A nanobody against a bacterial HxlR-type domain: reading the interface one mutation at a time

Our target today is a bacterial HTH hxlR-type domain-containing protein, from a family of DNA-binding transcriptional regulators. Here is the target chain.

Target sequence: MFEHMSYEEFKHYAGQEESCCISSCMVMKTLQLLGGKWRLLVLYQLAKRPSYRFGELRRSIPNITNTMLTNTLRELEEAGLVHREQFNEIPPHVEYSITDMGKDLFPVFFEMARWGSRYFSES

The binder is a nanobody, a single antibody domain that reaches its target mainly through three loops, CDR1, CDR2 and CDR3. Residues are numbered sequentially along each chain, so these are not standard antibody numbers.

Starting binder sequence: QVQLVESGGGLVQAGGSLRLSCAASGSISNFFIVGWYRQAPGKERELVAAIFIWIDVTYYADSVKGRFTISRDNAKNTVYLQMNSLKPEDTAVYYCAASKDFSPFGYWGQGTQVTVSS

Predicted starting complex, target first:
Amino acid sequence: MFEHMSYEEFKHYAGQEESCCISSCMVMKTLQLLGGKWRLLVLYQLAKRPSYRFGELRRSIPNITNTMLTNTLRELEEAGLVHREQFNEIPPHVEYSITDMGKDLFPVFFEMARWGSRYFSES
Amino acid sequence: QVQLVESGGGLVQAGGSLRLSCAASGSISNFFIVGWYRQAPGKERELVAAIFIWIDVTYYADSVKGRFTISRDNAKNTVYLQMNSLKPEDTAVYYCAASKDFSPFGYWGQGTQVTVSS
Repeated sequence: MFEHMSYEEFKHYAGQEESCCISSCMVMKTLQLLGGKWRLLVLYQLAKRPSYRFGELRRSIPNITNTMLTNTLRELEEAGLVHREQFNEIPPHVEYSITDMGKDLFPVFFEMARWGSRYFSES
Repeated sequence: QVQLVESGGGLVQAGGSLRLSCAASGSISNFFIVGWYRQAPGKERELVAAIFIWIDVTYYADSVKGRFTISRDNAKNTVYLQMNSLKPEDTAVYYCAASKDFSPFGYWGQGTQVTVSS
């Protein structure tokens, strides 16, 4: 819907009583999907390699605990943004990667960064 | 200290094609995102295209969608901009830019001129 909508059309759509429900607003749903400190940081790290093992990812994110990372990865997997692959080798291991759905968020993140660069005076 | 060098600009007739190259002096894989900007005479510099180096996700300005393609070759430490169906309004100096994160682009080339004649 929004990818083909002008700003004036958006203003009209957003002003409709039927469109003004916080739980069904697509912007709010997206923000809720990405909520919390750790989800965005985990997604950012996953975009820097084809895949990560848990320990590699844990070491790449300052101040994240094992519990926080475990919960964040589970939430991202349940949301369809992260893929968890178990390799039944000896010893067995698990790798995490970003899904196509997760990759599609990065143009959105880029637009947010460009907006921030225009209005925030410090890097 | 990484340097970016653009090449492949020149004069081309409307409807023609050019391929720009952005070569990095270090490893291109150390960047998170690489992009192409352009600046026409009397206009502000504008983003044309960008690529997330490791996930190959691309971004295009509306004015170039369907005509321009950004790609990368990590072995050659190079990012390309394939420009097809060129129009006179594509005339500009094209700059390669990069960042190691979502910070504003801090690495810039010196630019290469593209001129599209009618």

Everything I show you, structures and outcomes alike, is computed: these are predicted changes in binding, and nobody has measured them.

Let's look at the site. On the target it is mostly helical. One helix offers Tyr44, Ala47 and Lys48, running into a loop with Arg49 and Pro50. Another stretch offers Lys103, Phe106, Pro107, Phe109, Phe110, Glu111, Ala113 and Arg114. So the middle is greasy and aromatic, and the rim carries charge.

On the binder, Phe32 and Ile33 come from CDR1. CDR2 supplies Ala50, Phe52, Trp54, Ile55, Val57 and Tyr59, and CDR3 supplies Asp101, Phe102 and Phe105. Leu47, from the framework, also joins in. Phe110 of the target is the common meeting point, touched from all three loops. Each design below changes one binder residue in the best design so far.

We begin in CDR3 with Phe102→Leu. The binder bearing Phe102→Leu is predicted to engage the target about as tightly as the starting binder does, so the start stays in place. Phe102 lies against the target's Tyr44, Phe106, Phe109, Phe110 and Ala113. Leu102 keeps only light contact with Tyr44, Phe109 and Ala113. Elsewhere, the binder's Phe52 picks up Pro107 while Ala50 lets go of Phe110. Leucine is smaller but still greasy, which may be enough here.

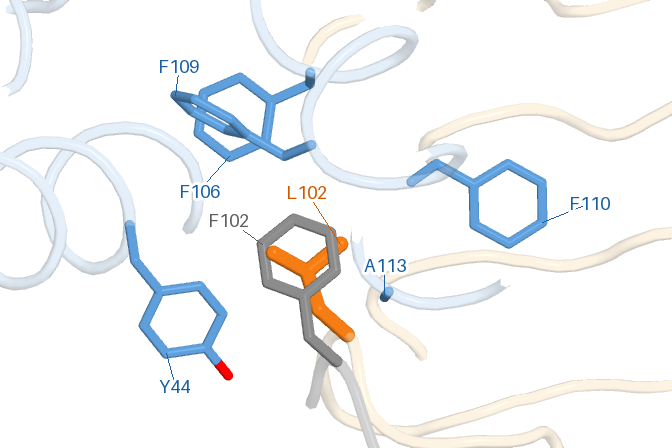
Phe102→Leu in close-up, old side chain gray, new one orange, with target residues Tyr44, Phe106, Phe109, Phe110 and Ala113 in blue. Throughout, dashed lines are the polar contacts of just the one model drawn; some don't hold up in repeat predictions, and the text doesn't count them.

Next, CDR2, and Phe52→Glu. Engineered into the best design so far, the Phe52→Glu mutation is predicted to loosen binding to the target by a large margin, and it is not kept. Phe52 sits against Phe106 and Phe110 of the target. For the glutamate version the model settles on no reliable arrangement, so we can't say what Glu52 touches. A likely reason for the loss is that a negatively charged side chain is a poor replacement for an aromatic ring between two phenylalanines.

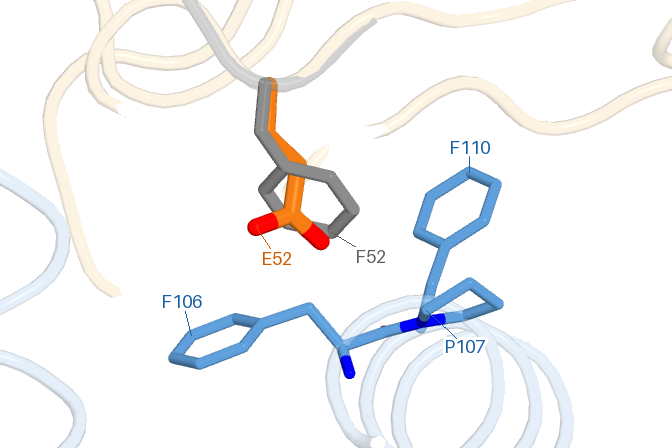
Phe52→Glu, with the variant laid onto the earlier design's pose, beside target residues Phe106, Pro107 and Phe110.

Now CDR1, with Ile33→Pro. Introducing Ile33→Pro into the binder is predicted to lower its affinity for the target, again by a large margin, so the starting binder remains our reference. Ile33 leans on the target's Phe110, and Pro33 still does. The changes show up in CDR3: the backbone of Asp101 gains a hydrogen bond to Tyr44, but Phe102 loses Phe110 and Ala113. Proline restricts the backbone, and that may be what disturbs the neighboring loop.

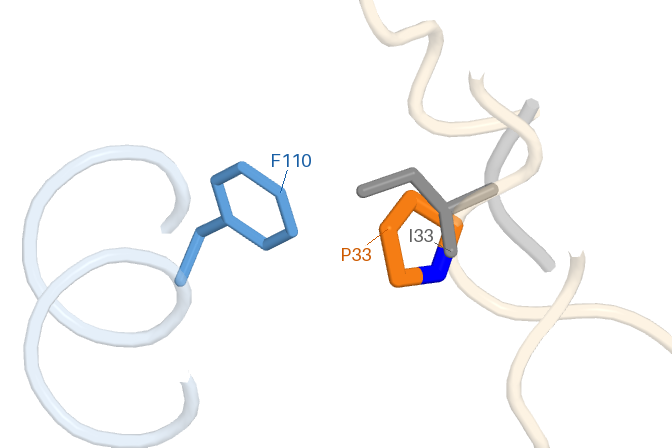
Ile33→Pro in close-up, with target residue Phe110.

Same position, different chemistry: Ile33→His. If the binder is edited by Ile33→His, the prediction is that it will bind the target less strongly, a plain loss rather than a drastic one. The mutation is dropped. His33 also stays against Phe110, yet Phe102 again gives up Phe110 and Ala113, and Phe105 gives up Phe110. There are gains, with Trp54 reaching Ala47 and Pro104 reaching Ala113 and Arg114, but they evidently don't compensate. Histidine is more polar than isoleucine, which probably suits this greasy spot less well.

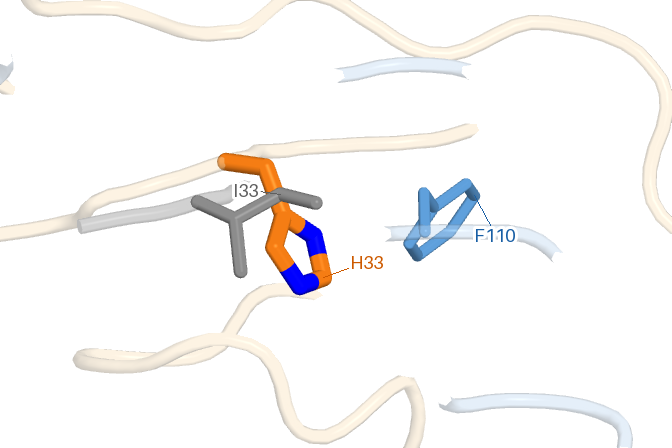
Ile33→His in close-up, with target residue Phe110.

Back to CDR2 for Thr58→Pro. Quick pass on Thr58→Pro: it is predicted to help binding, and plainly so. This becomes the best design so far, and everything that follows carries Pro58. The contacts don't tell us why. Thr58 only grazes the target's Pro107, and Pro58 does the same. One possibility is that proline, being stiffer, helps hold CDR2 in a shape that binds, but that is a guess from general chemistry.

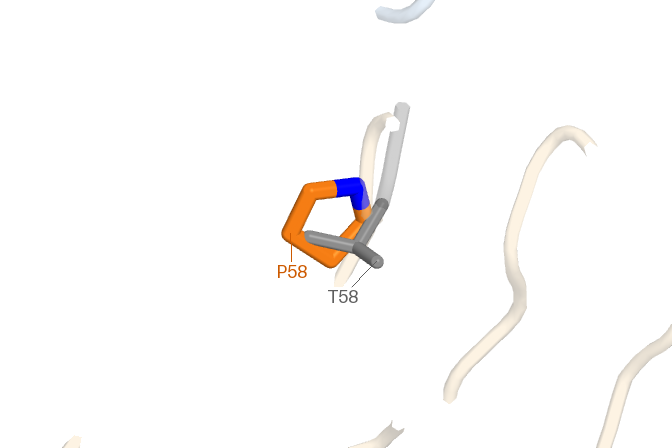
Thr58→Pro in close-up; no target residue is close enough to be drawn.

With Pro58 in place, we return to Phe102→Leu. The Phe102→Leu change is predicted to do essentially nothing to binding, so phenylalanine stays. This time Leu102 rests on the target's Phe110 and gives up Tyr44, Phe106, Phe109 and Ala113, while Phe52 again gains Pro107. The modelled contacts differ from the first attempt, but the verdict doesn't. The inference is the same too: a smaller greasy side chain seems to be tolerated here.

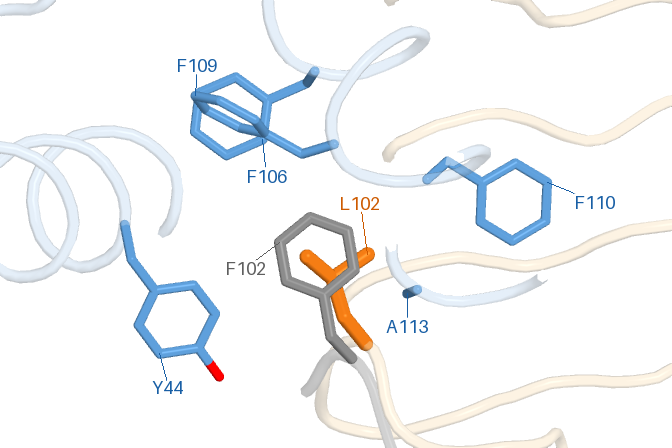
Phe102→Leu in the binder carrying Pro58, with target residues Tyr44, Phe106, Phe109, Phe110 and Ala113.

Now the rim, and Trp54→Phe. The binder bearing Trp54→Phe is predicted to engage the target about as tightly as the best design so far does, and tryptophan is retained. Trp54 hydrogen-bonds through its side chain to the backbone of the target's Lys48, and lies against Lys48, Arg49 and Pro50. Phe54 keeps Lys48 and Arg49 but loses the hydrogen bond and Pro50. Phenylalanine has no polar group to make that bond, and the prediction suggests the bond alone isn't decisive.

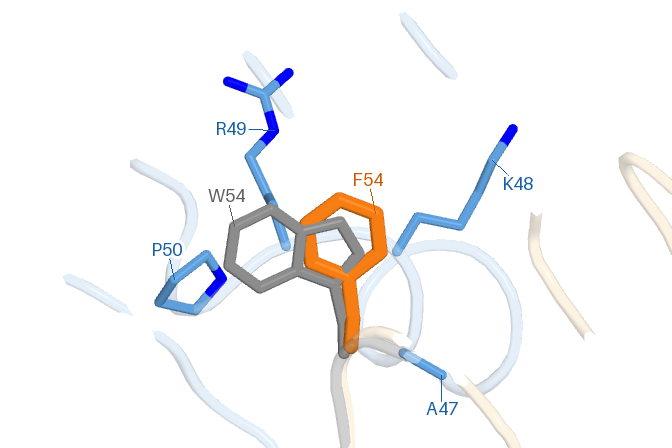
Trp54→Phe in close-up, with target residues Ala47, Lys48, Arg49 and Pro50.

In CDR3, consider Lys100→Ile. Engineered into the best design so far, the Lys100→Ile mutation is predicted to preserve binding to the target, with no real gain, so Lys100 stays. Lys100 is only loosely near Tyr44 and Lys48 of the target, and Ile100 is only loosely near Tyr44. Trading a positive charge for a greasy side chain probably matters little where there is so little contact to begin with.

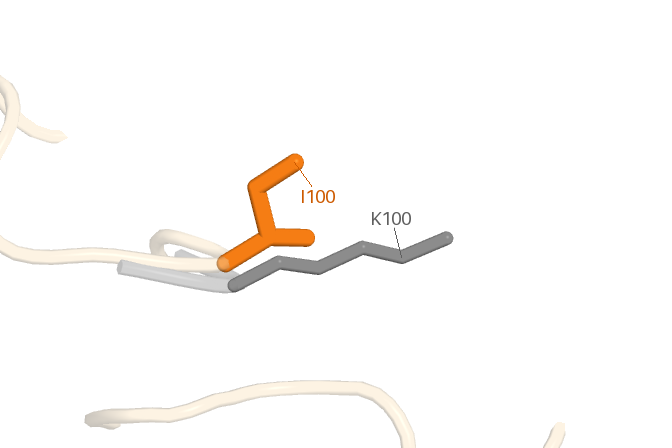
Lys100→Ile in close-up; no target residue is close enough to be drawn.

A little further along CDR3 comes Gly106→Ala. Introducing Gly106→Ala into the binder is predicted to keep its affinity for the target about where it was, and the glycine is left alone. Neither residue makes a lasting contact with the target. The mutation adds just one methyl group, and the likely reading is that the loop accommodates it.

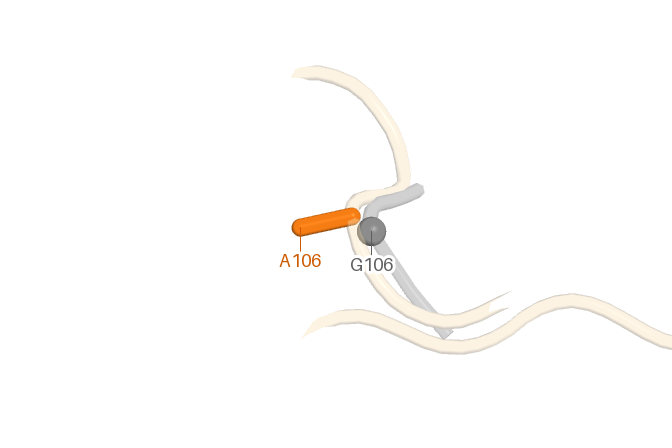
Gly106→Ala in close-up; no target residue is close enough to be drawn.

Next to the rim residue we have been discussing is Ile55, and the mutation is Ile55→Thr. If the binder is edited by Ile55→Thr, it is predicted to bind the target far less strongly, so isoleucine stays. Ile55 nestles against the target's Ala47, Lys103 and Phe106. Thr55 holds on to Lys103 only. Phe52 gains Pro107, but Ala50 loses Phe110. Threonine brings a polar hydroxyl into a greasy contact, which probably accounts for some of the loss.

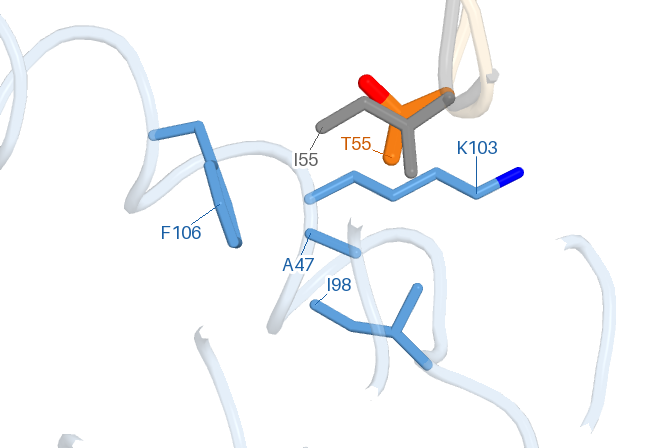
Ile55→Thr in close-up, with target residues Ala47, Ile98, Lys103 and Phe106.

Back to position 54, now with Trp54→Tyr. Quick pass on Trp54→Tyr: it is predicted to be roughly neutral for binding, and the best design so far doesn't change. Tyr54 still lies against Lys48, Arg49 and Pro50 of the target, but the hydrogen bond to the Lys48 backbone is gone. As with phenylalanine, another aromatic side chain seems to be an acceptable substitute, without being an improvement.

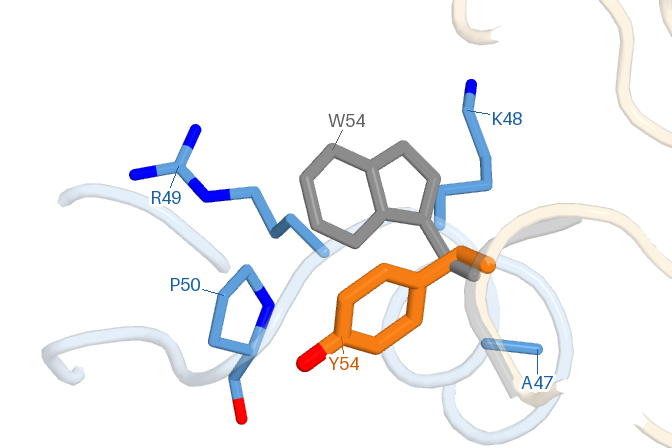
Trp54→Tyr in close-up, with target residues Ala47, Lys48, Arg49 and Pro50.

If a polar side chain is one way to alter position 55, a larger greasy one is another: Ile55→Phe. The Ile55→Phe change is predicted to hurt binding badly, and it is set aside. Yet Phe55 touches the same target residues as Ile55: Ala47, Lys103 and Phe106. Around it, Phe32 loses Lys48 and Val57 loses Lys103, while Phe52 gains Pro107 and Asp62 gains His4. Phenylalanine is bulkier, so it may be crowding its neighbors.

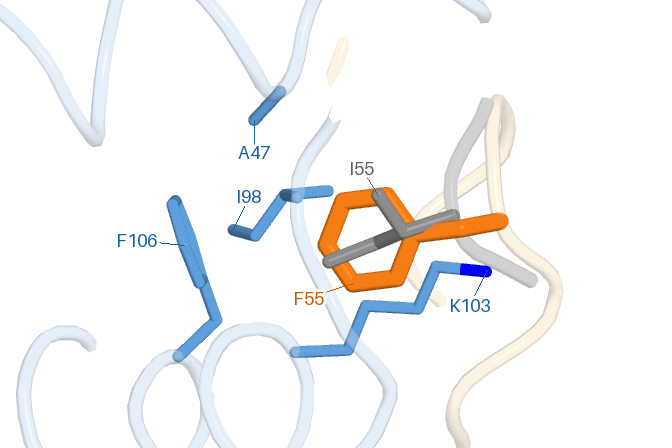
Ile55→Phe in close-up, with target residues Ala47, Ile98, Lys103 and Phe106.

We return to position 52 with Phe52→Val. The binder bearing Phe52→Val is predicted to engage the target much less tightly than the best design so far does, so Phe52 remains. Once more the model gives no dependable placement for the new side chain, and its contacts are unknown. But valine is greasy, so lost greasiness can't be the whole story. Size, and perhaps the aromatic ring itself, seem to matter against Phe106 and Phe110.

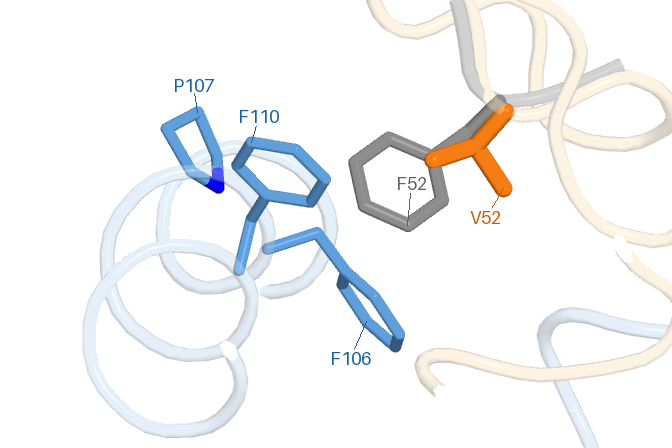
Phe52→Val in close-up, with target residues Phe106, Pro107 and Phe110.

Staying there, we try Phe52→Ser. Engineered into the best design so far, the Phe52→Ser mutation is predicted to loosen binding to the target severely, and it goes no further. Here too, the modelled position of the new residue can't be trusted. Serine is both small and polar, so it presumably can't replace what a large ring provides between the target's phenylalanines.

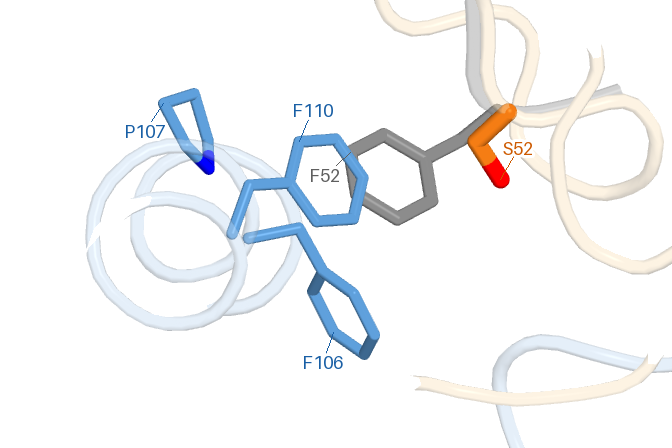
Phe52→Ser in close-up, with target residues Phe106, Pro107 and Phe110.

At the far end of CDR2 is Tyr59→Trp. Introducing Tyr59→Trp into the binder is predicted to leave its affinity for the target about the same, so tyrosine is kept. Tyr59 lies against Pro107, Phe110 and Glu111 of the target and hydrogen-bonds to Glu111 and Arg114. Trp59 keeps those packing contacts and the Glu111 bond, and exchanges the Arg114 bond for packing on Arg114. Leu47 loses its own contact with Arg114. A large aromatic side chain that can still hydrogen-bond seems to serve equally well.

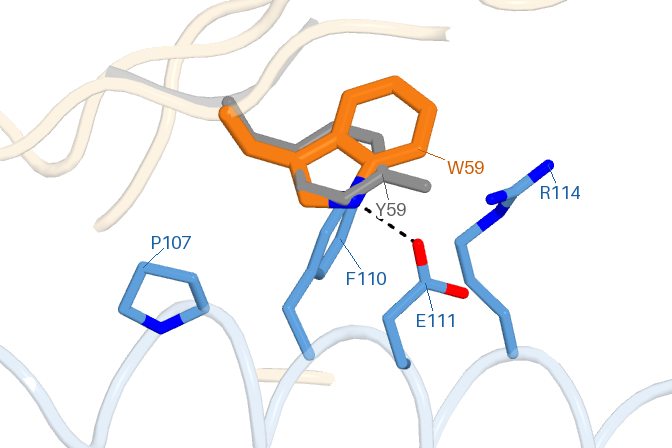
Tyr59→Trp in close-up, with target residues Pro107, Phe110, Glu111 and Arg114.

And position 54 again, this time with Trp54→Asn. If the binder is edited by Trp54→Asn, it is predicted to bind the target more strongly, a plain gain, and this becomes the best design so far. Asn54 keeps the side-chain hydrogen bond to the Lys48 backbone and still packs on Lys48 and Arg49, giving up only Pro50. Phenylalanine and tyrosine both lost that bond. A compact polar side chain that keeps it may simply suit this charged rim better than a bulky ring.

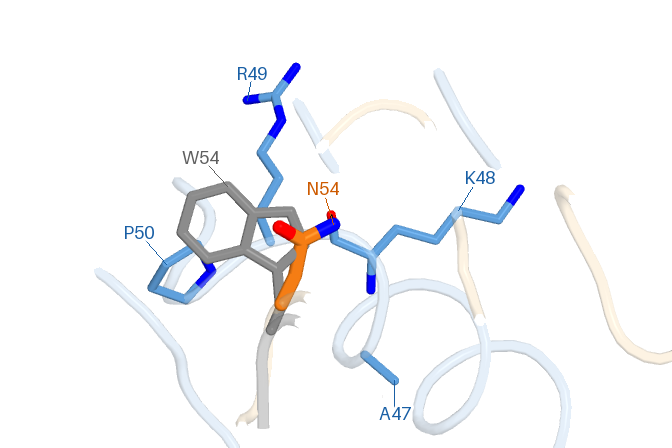
Trp54→Asn in close-up, with target residues Ala47, Lys48, Arg49 and Pro50.

That completes the series, and this last design is the best overall. It carries Thr58→Pro and Trp54→Asn, and is predicted to bind far better than the starting binder.

Final binder sequence: QVQLVESGGGLVQAGGSLRLSCAASGSISNFFIVGWYRQAPGKERELVAAIFINIDVPYYADSVKGRFTISRDNAKNTVYLQMNSLKPEDTAVYYCAASKDFSPFGYWGQGTQVTVSS

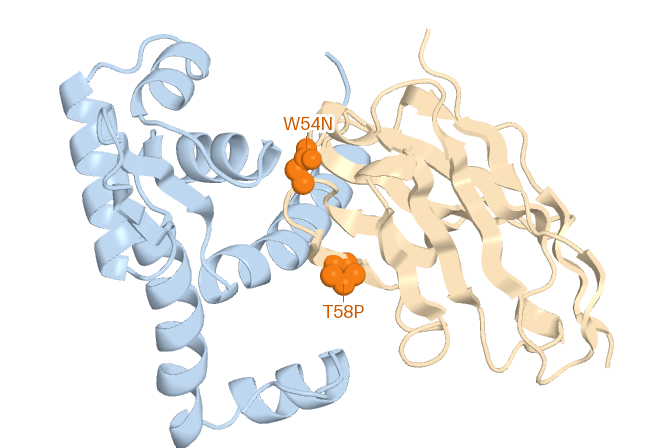
The whole final complex, target pale blue and binder pale orange, with the side chains that differ from the start shown as orange spheres.

So what does this target want from a binder? The predictions favor a greasy center. At position 52 they favor phenylalanine against Phe106 and Phe110; glutamate, serine and valine all cost a great deal. At 55 they favor isoleucine, against Ala47, Lys103 and Phe106, with threonine and the bulkier phenylalanine both much worse. At 33 they favor isoleucine against Phe110, and proline and histidine are best avoided.

Other positions are more forgiving. At 102, leucine does about as well as phenylalanine, and at 59 tryptophan does about as well as tyrosine. Positions 100 and 106 barely engage the target, and the single mutation tried at each changed little. At the rim, position 54 accepts aromatic side chains, but the predictions favor asparagine, which keeps its bond to the Lys48 backbone. Proline at 58 is favored too, for reasons the contacts don't reveal.

Phe32, Leu47, Ala50, Val57, Asp101 and Phe105 also touch the target in the final model, but none of them was varied, so their importance is still an open question. In short, the predictions favor keeping the center large or greasy as each position demands, keeping charge and small polar groups out of it, and saving compact polar chemistry for the rim near Lys48.